Reading a nanobody interface with a bacterial DUF5615 protein

The starting design is a nanobody (VHH) that sits with its CDR2 and CDR3 loops against two helices and a neighbouring loop of a bacterial DUF5615 domain-containing protein.

Target: MTIRLYLDEDVRPLLATVLRSRGYDVLTAAEAGRTGEPDLNQLEYAASEGRAFVTHNIRDFQRLAKEYGQQGLRHGGIVFAPQMPFKDLLRLTLRMLSQVGEEAFQDRVEWLTRFHG

Starting nanobody: QVQLVESGGGLAQAGGSLRLSCAASGRSLSTFATAWFRQPPGKEREFVAAGFPLSGSTYYADSVKGRFTISRDNAKNTVYLQMNSLKPEDTAVYYCAAGGTLRVKRASEFDYWGQGTQVTVSS

Backbone model:
């Protein structure tokens, strides 16, 4: 099964539109009615829905990911995406989705740039 | 190594209230997600509510949102489910669960379960 995504409110909504047109299951914070909620609540929601969380807010979510690892808490996976041109954001996200399945991505914390090539 | 015991079930009238308790022993619940699931007669067990360990935030099934409240008392190592505005459709065996997971809607993610307590709501 392919990874299902939950996009933080800072991630361009166009990414969700394009990925869905390619058949991927993507939900945004805005579509879930959760714009403005605390960072921890966003990640908890993504996990509860079985979705990997994609964010540009690296510093805050890197801290949360470290805390989850220390507590042994299982989650749906986290993707750190640095700010980049949309074409690169889309290309790298498509590569990640093609290379890793949903079950294998559970509990992983990855930089999107890992999927270059 | 964690034992969970539910109490507080029983018979209620539609529109009434009940408060379920889930007492934990063996280990503190402070680092676990805690959840309530229920099994209506003749149906599969379904998610009701969860509390997250780090944030203290809560997550509810749509069918109970606004009517039920999950809470936790760390000093008593106890989880509660306050059930208000009860409907006959809430009739079920209610189970308390705890586990080291944020995937709280998946019953398979929970390591510890109580025995269940029956809730019956009559019209």

Residues are numbered sequentially along each chain, not by an antibody scheme. In CDR2, Leu54 rests against the target's Leu40, Glu67, Tyr68 and Leu73, while Ser55 and Ser57 hydrogen-bond to its Glu44. CDR3 runs along the target's Arg74 and His75, with salt bridges from binder Glu109 and Asp111 to Arg74, and from binder Lys105 to target Glu49.

All structures and binding outcomes here are computed estimates, not measurements. Each variant is compared with the template, the best design so far.

1. Q: What follows from T31E+S55K+Y59G+V104P, spread over all three CDRs? A: A large predicted loss, with no reliable placement on the target. The mutations remove Ser55's hydrogen bond to target Glu44, Tyr59's ring against target Tyr45 and Ser48, and Val104's side chain on Ser48. Thr31 only grazes the target. No single mutation can be blamed.

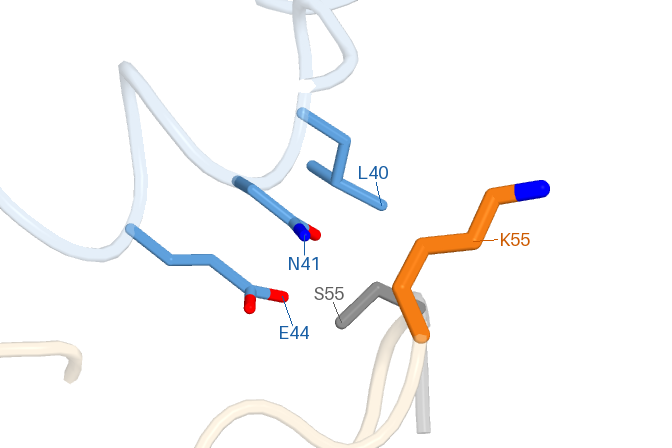
S55K near target Leu40, Asn41 and Glu44, with the old side chain gray, the new one orange and target residues blue. Here and below, any dashes link polar atoms that lie close in one sampled model; a bond that most other predictions lack is treated as absent in the text.

2. Q: What does G100N do in CDR3? A: It gives a predicted gain and becomes the template. Asn100 keeps glycine's backbone hydrogen bonds to target Arg74, so the contacts offer no explanation. A residue less flexible than glycine may steady the loop.

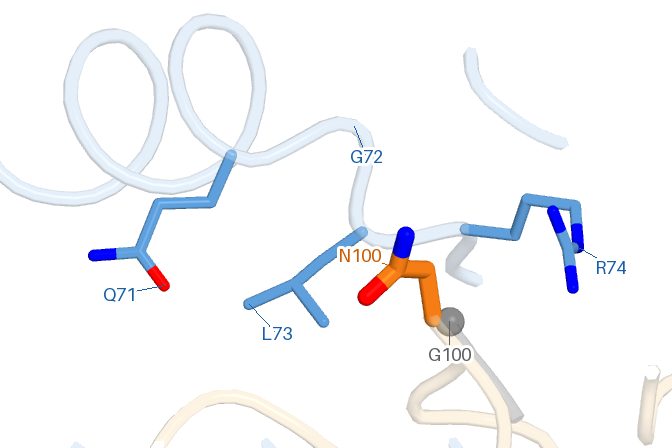
G100N beside target Gln71, Gly72, Leu73 and Arg74.

3. Q: How does R103Y fare, further along CDR3? A: It is a poorer predicted binder. Tyrosine removes a positive charge near target Arg74 and hydrogen-bonds to the backbone of target His75 and Gly76. However, it gives up arginine's salt bridge to Asp107 and hydrogen bond to Gln106, and the rigid ring apparently fails to compensate.

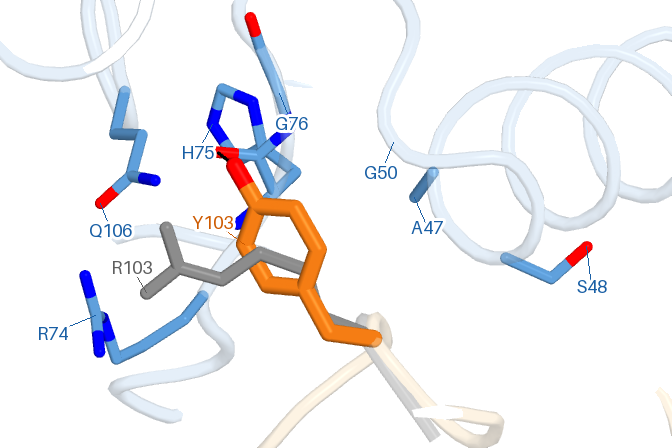
R103Y among target Gly50, Arg74, His75, Gly76 and Gln106.

4. Q: And the same aromatic side chain next door, L102Y? A: The modelled interaction gets much weaker, and no dependable pose emerges. Leu102 nestles against target Ala47 and Tyr68 while its backbone bonds to Ser48 and Arg74. A larger ring probably cannot fit without displacing that backbone.

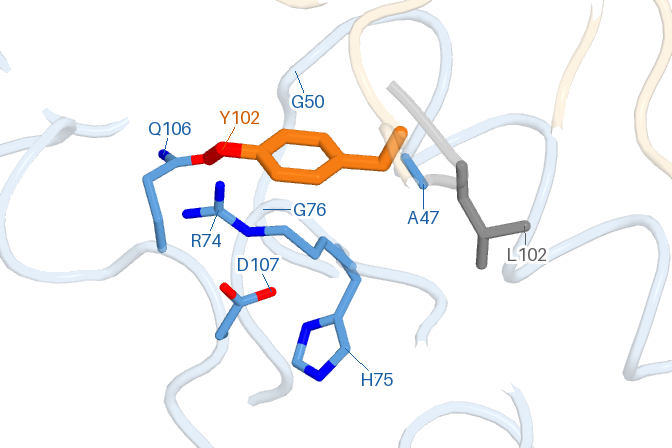
L102Y with target Ala47, Arg74, His75 and Gln106.

5. Q: What comes of T31N+F52L+T101K+D111E? A: The set is expected to hurt badly, leaving the pose uncertain. In the template, Thr31 is peripheral, Phe52 touches target Glu44, and Thr101 and Asp111 both engage target Arg74. Lysine could repel that arginine, and glutamate could shift the salt bridge, but neither effect is isolated.

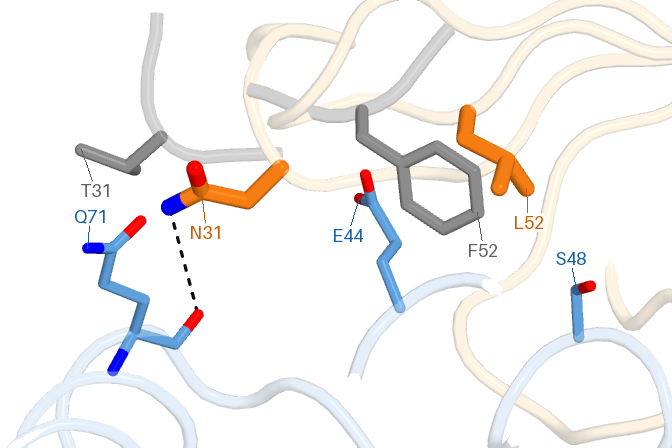
F52L and T31N with target Glu44, Ser48 and Gln71.

6. Q: What happens with R103L? A: This is a better predicted binder, and the new template. Leucine loses the bonds to target Asp107 and Gln106 but fits against Ala47, Arg74, His75 and Gln106, while binder Val104 settles on Ser48. Tyrosine also removes the repulsion with Arg74, so leucine's compact, nonpolar shape probably matters beyond its lack of charge.

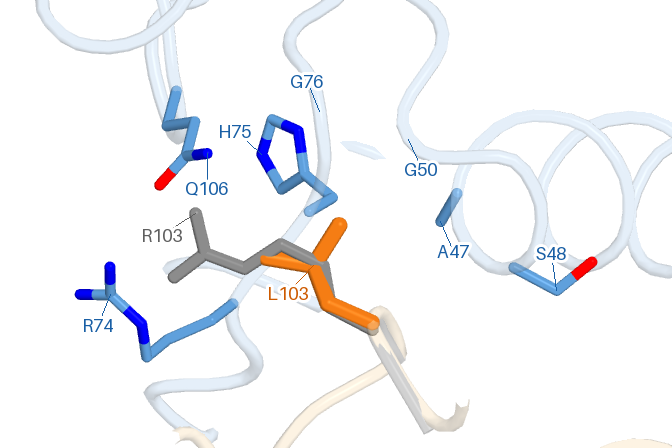
R103L among target Ala47, Arg74, His75 and Gln106.

7. Q: What does a hydroxyl in CDR2, F52Y, do? A: Predicted binding is about the same, and Phe52 stays. Tyrosine adds a hydrogen bond to the backbone of target Glu44, and binder Leu102 reaches Leu73 and His75. Meanwhile, binder Leu54 slips off Leu40 and Tyr68, and Leu102 loses its backbone bond to Ser48. These changes may cancel.

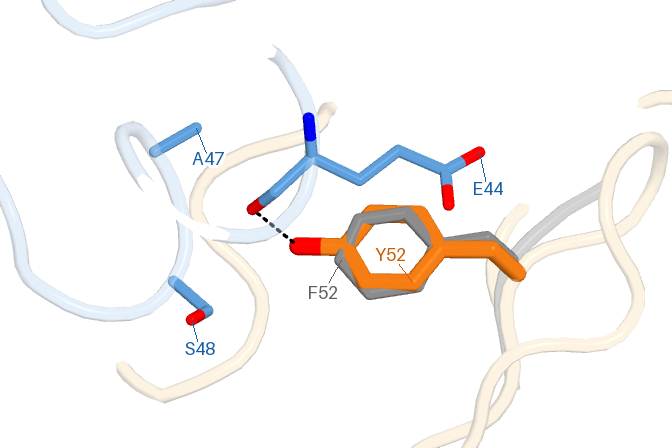
F52Y beside target Glu44, Ala47 and Ser48.

8. Q: How does S55R, also in CDR2, turn out? A: There is a large predicted loss. Arginine still touches target Leu40 but trades serine's hydrogen bond to Glu44 for a salt bridge to Glu67. Binder Leu54 and Leu102 lose the same contacts as with F52Y, so the difference more likely lies in the missing Glu44 bond or arginine's bulk.

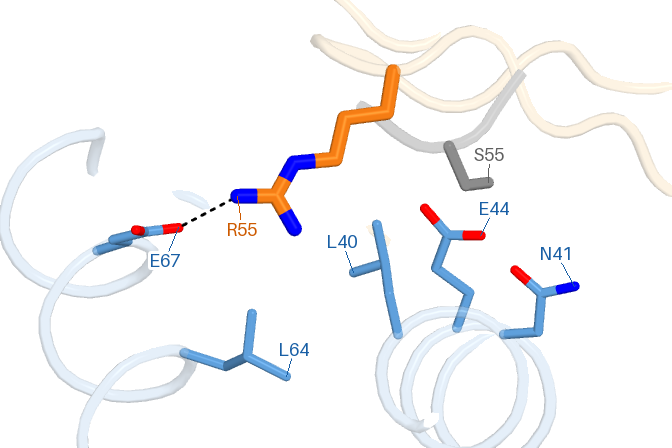
S55R among target Leu40, Glu44 and Glu67.

9. Q: What about S55V+S57G+N100L+L102K? A: The variant is a far poorer predicted binder, without a trustworthy pose. Valine cannot make Ser55's bond to target Glu44, nor leucine the side-chain bond Asn100 now makes to target Gln71's backbone. Lysine brings charge to Leu102's nonpolar seat, while Ser57 contributes little contact by now. Their individual effects cannot be separated.

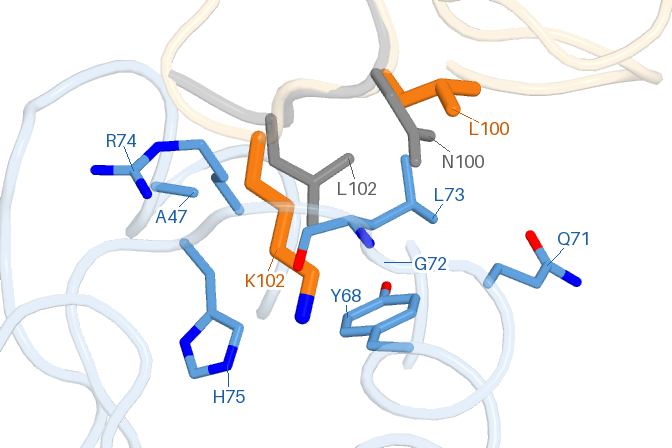
L102K and N100L laid onto the template's pose, near target Ala47, Tyr68, Gln71 and Arg74.

10. Q: What does F52L do alone? A: The modelled interaction is essentially unchanged, and the template stands. Leucine touches target Glu44 as phenylalanine does, and binder Arg106 gains a salt bridge to target Glu102. An aromatic ring seems optional here, suggesting that F52L alone does not account for variant 5.

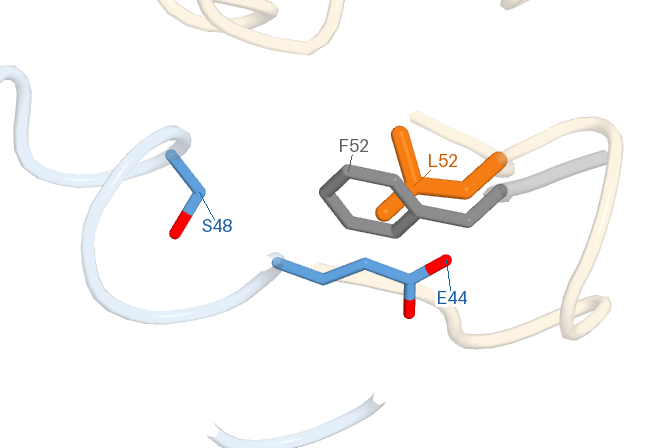
F52L beside target Glu44 and Ser48.

11. Q: What is the effect of an acid in CDR3, L103D? A: It is expected to hurt severely, and the binder finds no convincing placement. Although target Arg74 is nearby, aspartate replaces leucine's nonpolar contact with Ala47 and His75. Shielding its charge from water is probably costly, and target Asp107 may repel it.

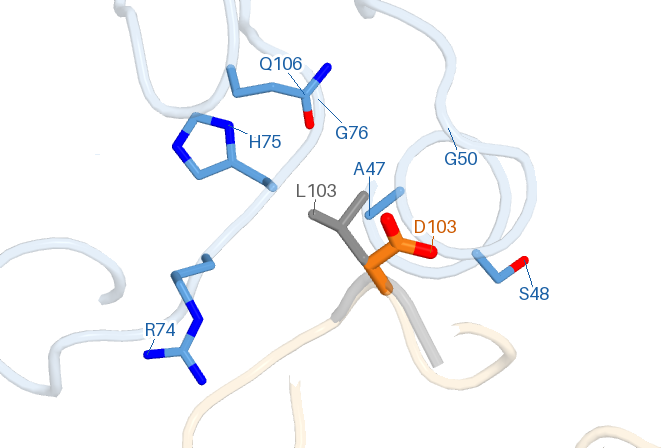
L103D among target Ala47, Arg74, His75 and Gln106.

12. Q: Where does Y59F+N100D+V104I+R106G lead? A: To a large predicted loss and an unresolved pose. Tyr59, lying against target Arg34, Tyr45 and Ser48, loses its hydroxyl. Aspartate cannot donate Asn100's bond to target Gln71, and isoleucine adds bulk at Ser48. Glycine removes a like charge near target Arg4 but may loosen CDR3. The cause remains open.

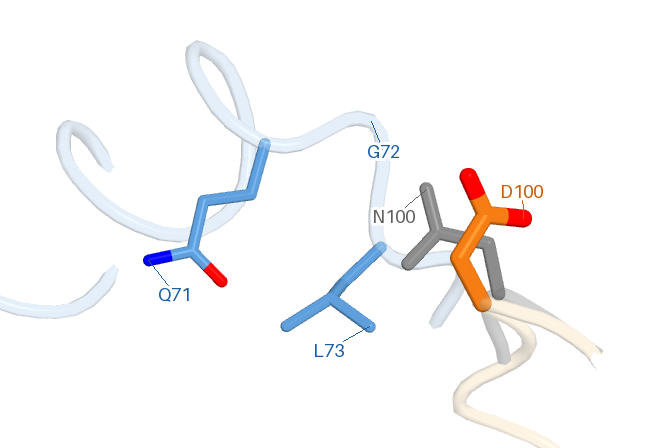
N100D laid onto the template's pose, beside target Gln71, Gly72 and Leu73.

13. Q: How does V104Y compare? A: The modelled interaction gets far weaker. Tyrosine touches target Ser48 as valine does, but binder Leu54 leaves Leu40 and binder Leu102 loses its backbone bond to Ser48. F52Y tolerates those losses, so the contacts do not fully explain this result. The ring may simply crowd the interface.

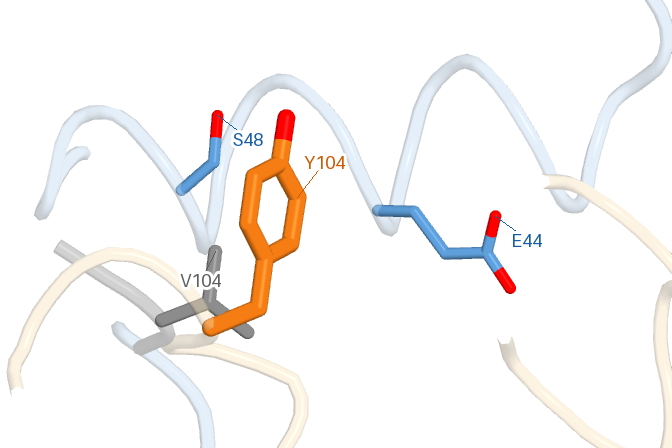
V104Y beside target Glu44 and Ser48.

14. Q: What results from T101I+L102K+V104Q+K105T, all in CDR3? A: Another large predicted loss, with no credible pose. The set alters Thr101 against target Arg74, puts charged and polar groups where Leu102 and Val104 sit, and removes Lys105's salt bridge to target Glu49. It shares L102K with variant 9, which raises suspicion without isolating that mutation.

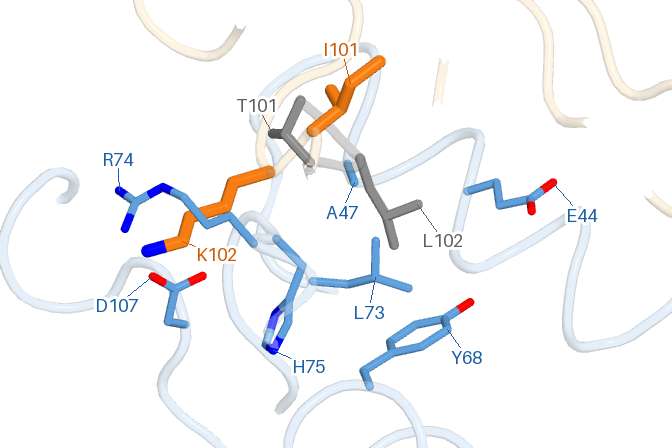
L102K and T101I laid onto the template's pose, near target Ala47, Tyr68, Arg74 and His75.

15. Q: How does the longer acid, L103E, behave? A: It too is a much poorer predicted binder. Of leucine's contacts, glutamate keeps only target His75, and binder Val104 leaves Ser48. No salt bridge to Arg74 appears. Together with aspartate, this suggests that the site disfavors negative charge.

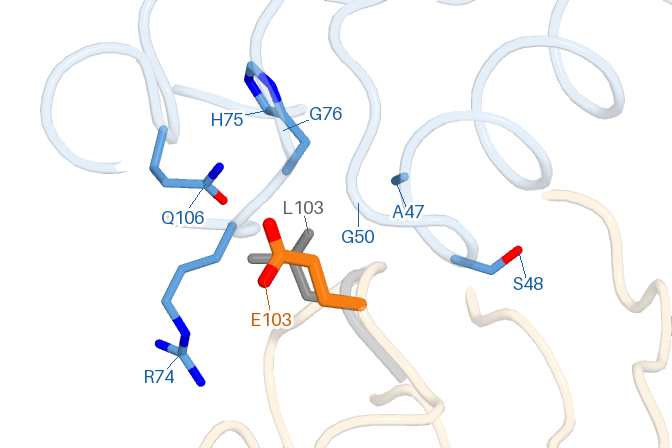
L103E among target Ala47, Arg74, His75 and Gln106.

16. Q: What does F32Y+A33N+F52Y+P53R do across CDR1 and CDR2? A: The modelled interaction gets stronger, and this becomes the template. Unlike Pro53, which has no steady contact by now, Arg53 hydrogen-bonds to target Glu67's backbone and lies against Tyr68. Tyr52 bonds to Glu44's backbone and touches Ser48. Asn33 merely brushes Tyr68, and Tyr32 makes no lasting contact. Binder Leu102 gains Leu73 and His75, though it and Val104 lose contacts with Ser48. Since F52Y alone is neutral, Arg53 is a plausible contributor, but credit belongs to the set.

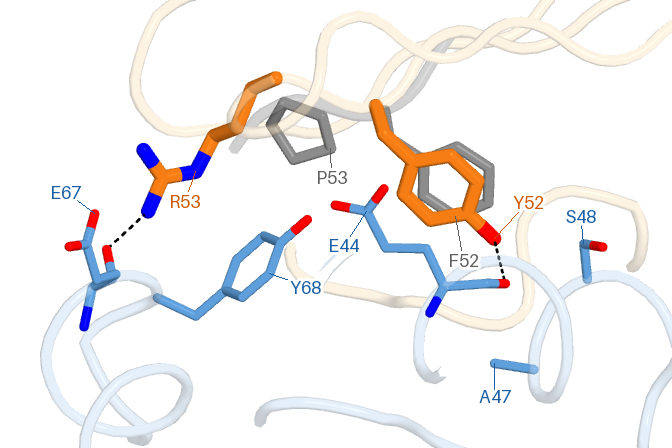
F52Y and P53R with target Glu44, Ser48, Glu67 and Tyr68.

17. Q: What changes with N100R? A: Predicted binding holds about level, so Asn100 stays. Arginine keeps the backbone bond to target Arg74 but loses asparagine's contacts with Gln71 and Leu73, while binder Arg106 pairs with target Glu102. The backbone may matter more here than the particular side chain.

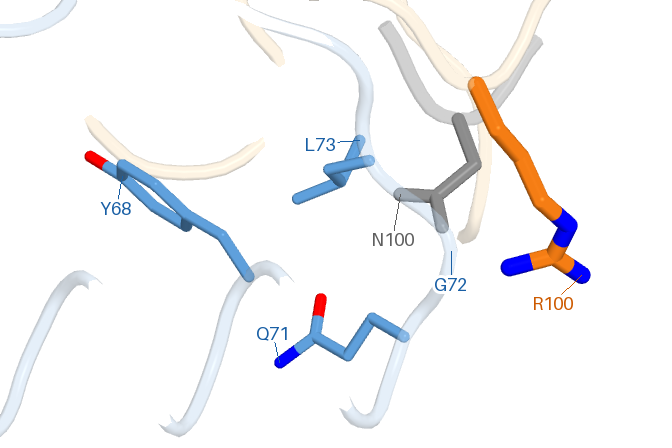
N100R near target Tyr68, Gln71, Gly72 and Leu73.

The best design is variant 16, carrying F32Y+A33N+F52Y+P53R+G100N+R103L. It is a far better predicted binder than the start, with a confidently modelled interface.

Final nanobody: QVQLVESGGGLAQAGGSLRLSCAASGRSLSTYNTAWFRQPPGKEREFVAAGYRLSGSTYYADSVKGRFTISRDNAKNTVYLQMNSLKPEDTAVYYCAAGNTLLVKRASEFDYWGQGTQVTVSS

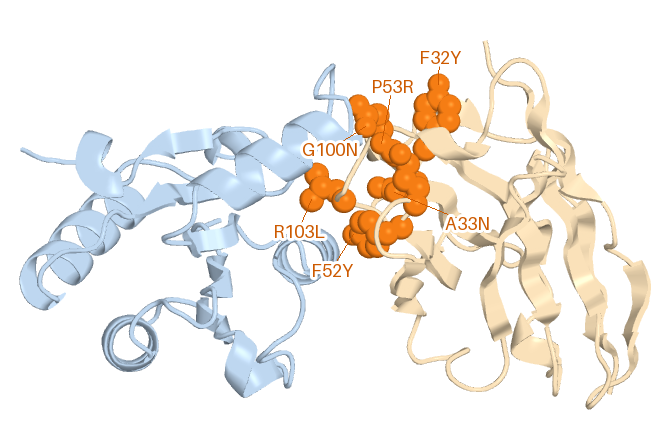
The final complex, with the target pale blue, the binder pale orange and side chains that differ from the start as orange spheres.

What does this target want? The predictions favor leucines at binder positions 102 and 103, the first against target Leu43, Ala47, Tyr68, Leu73 and His75, the second against Ala47, Arg74, His75 and Gln106. Backbone bonds from binder 100 and 102 hold target Arg74, and asparagine or arginine serves at 100. The salt bridges from binder Lys105 to Glu49 and binder Glu109 to Arg74 persist, though neither is tested alone.

In CDR2, the favored arrangement keeps Leu54 on target Leu40 and Tyr68, a small hydrogen-bonding serine at 55 facing Glu44, and Tyr59 against Tyr45. Position 52 accepts phenylalanine, tyrosine or leucine, and Arg53 is favored as part of its set.

The predictions disfavor tyrosine at 102, 103 or 104, acids at 103, and arginine at 55. At this site, a side chain that fits appears to be worth more than an added hydrogen bond or salt bridge.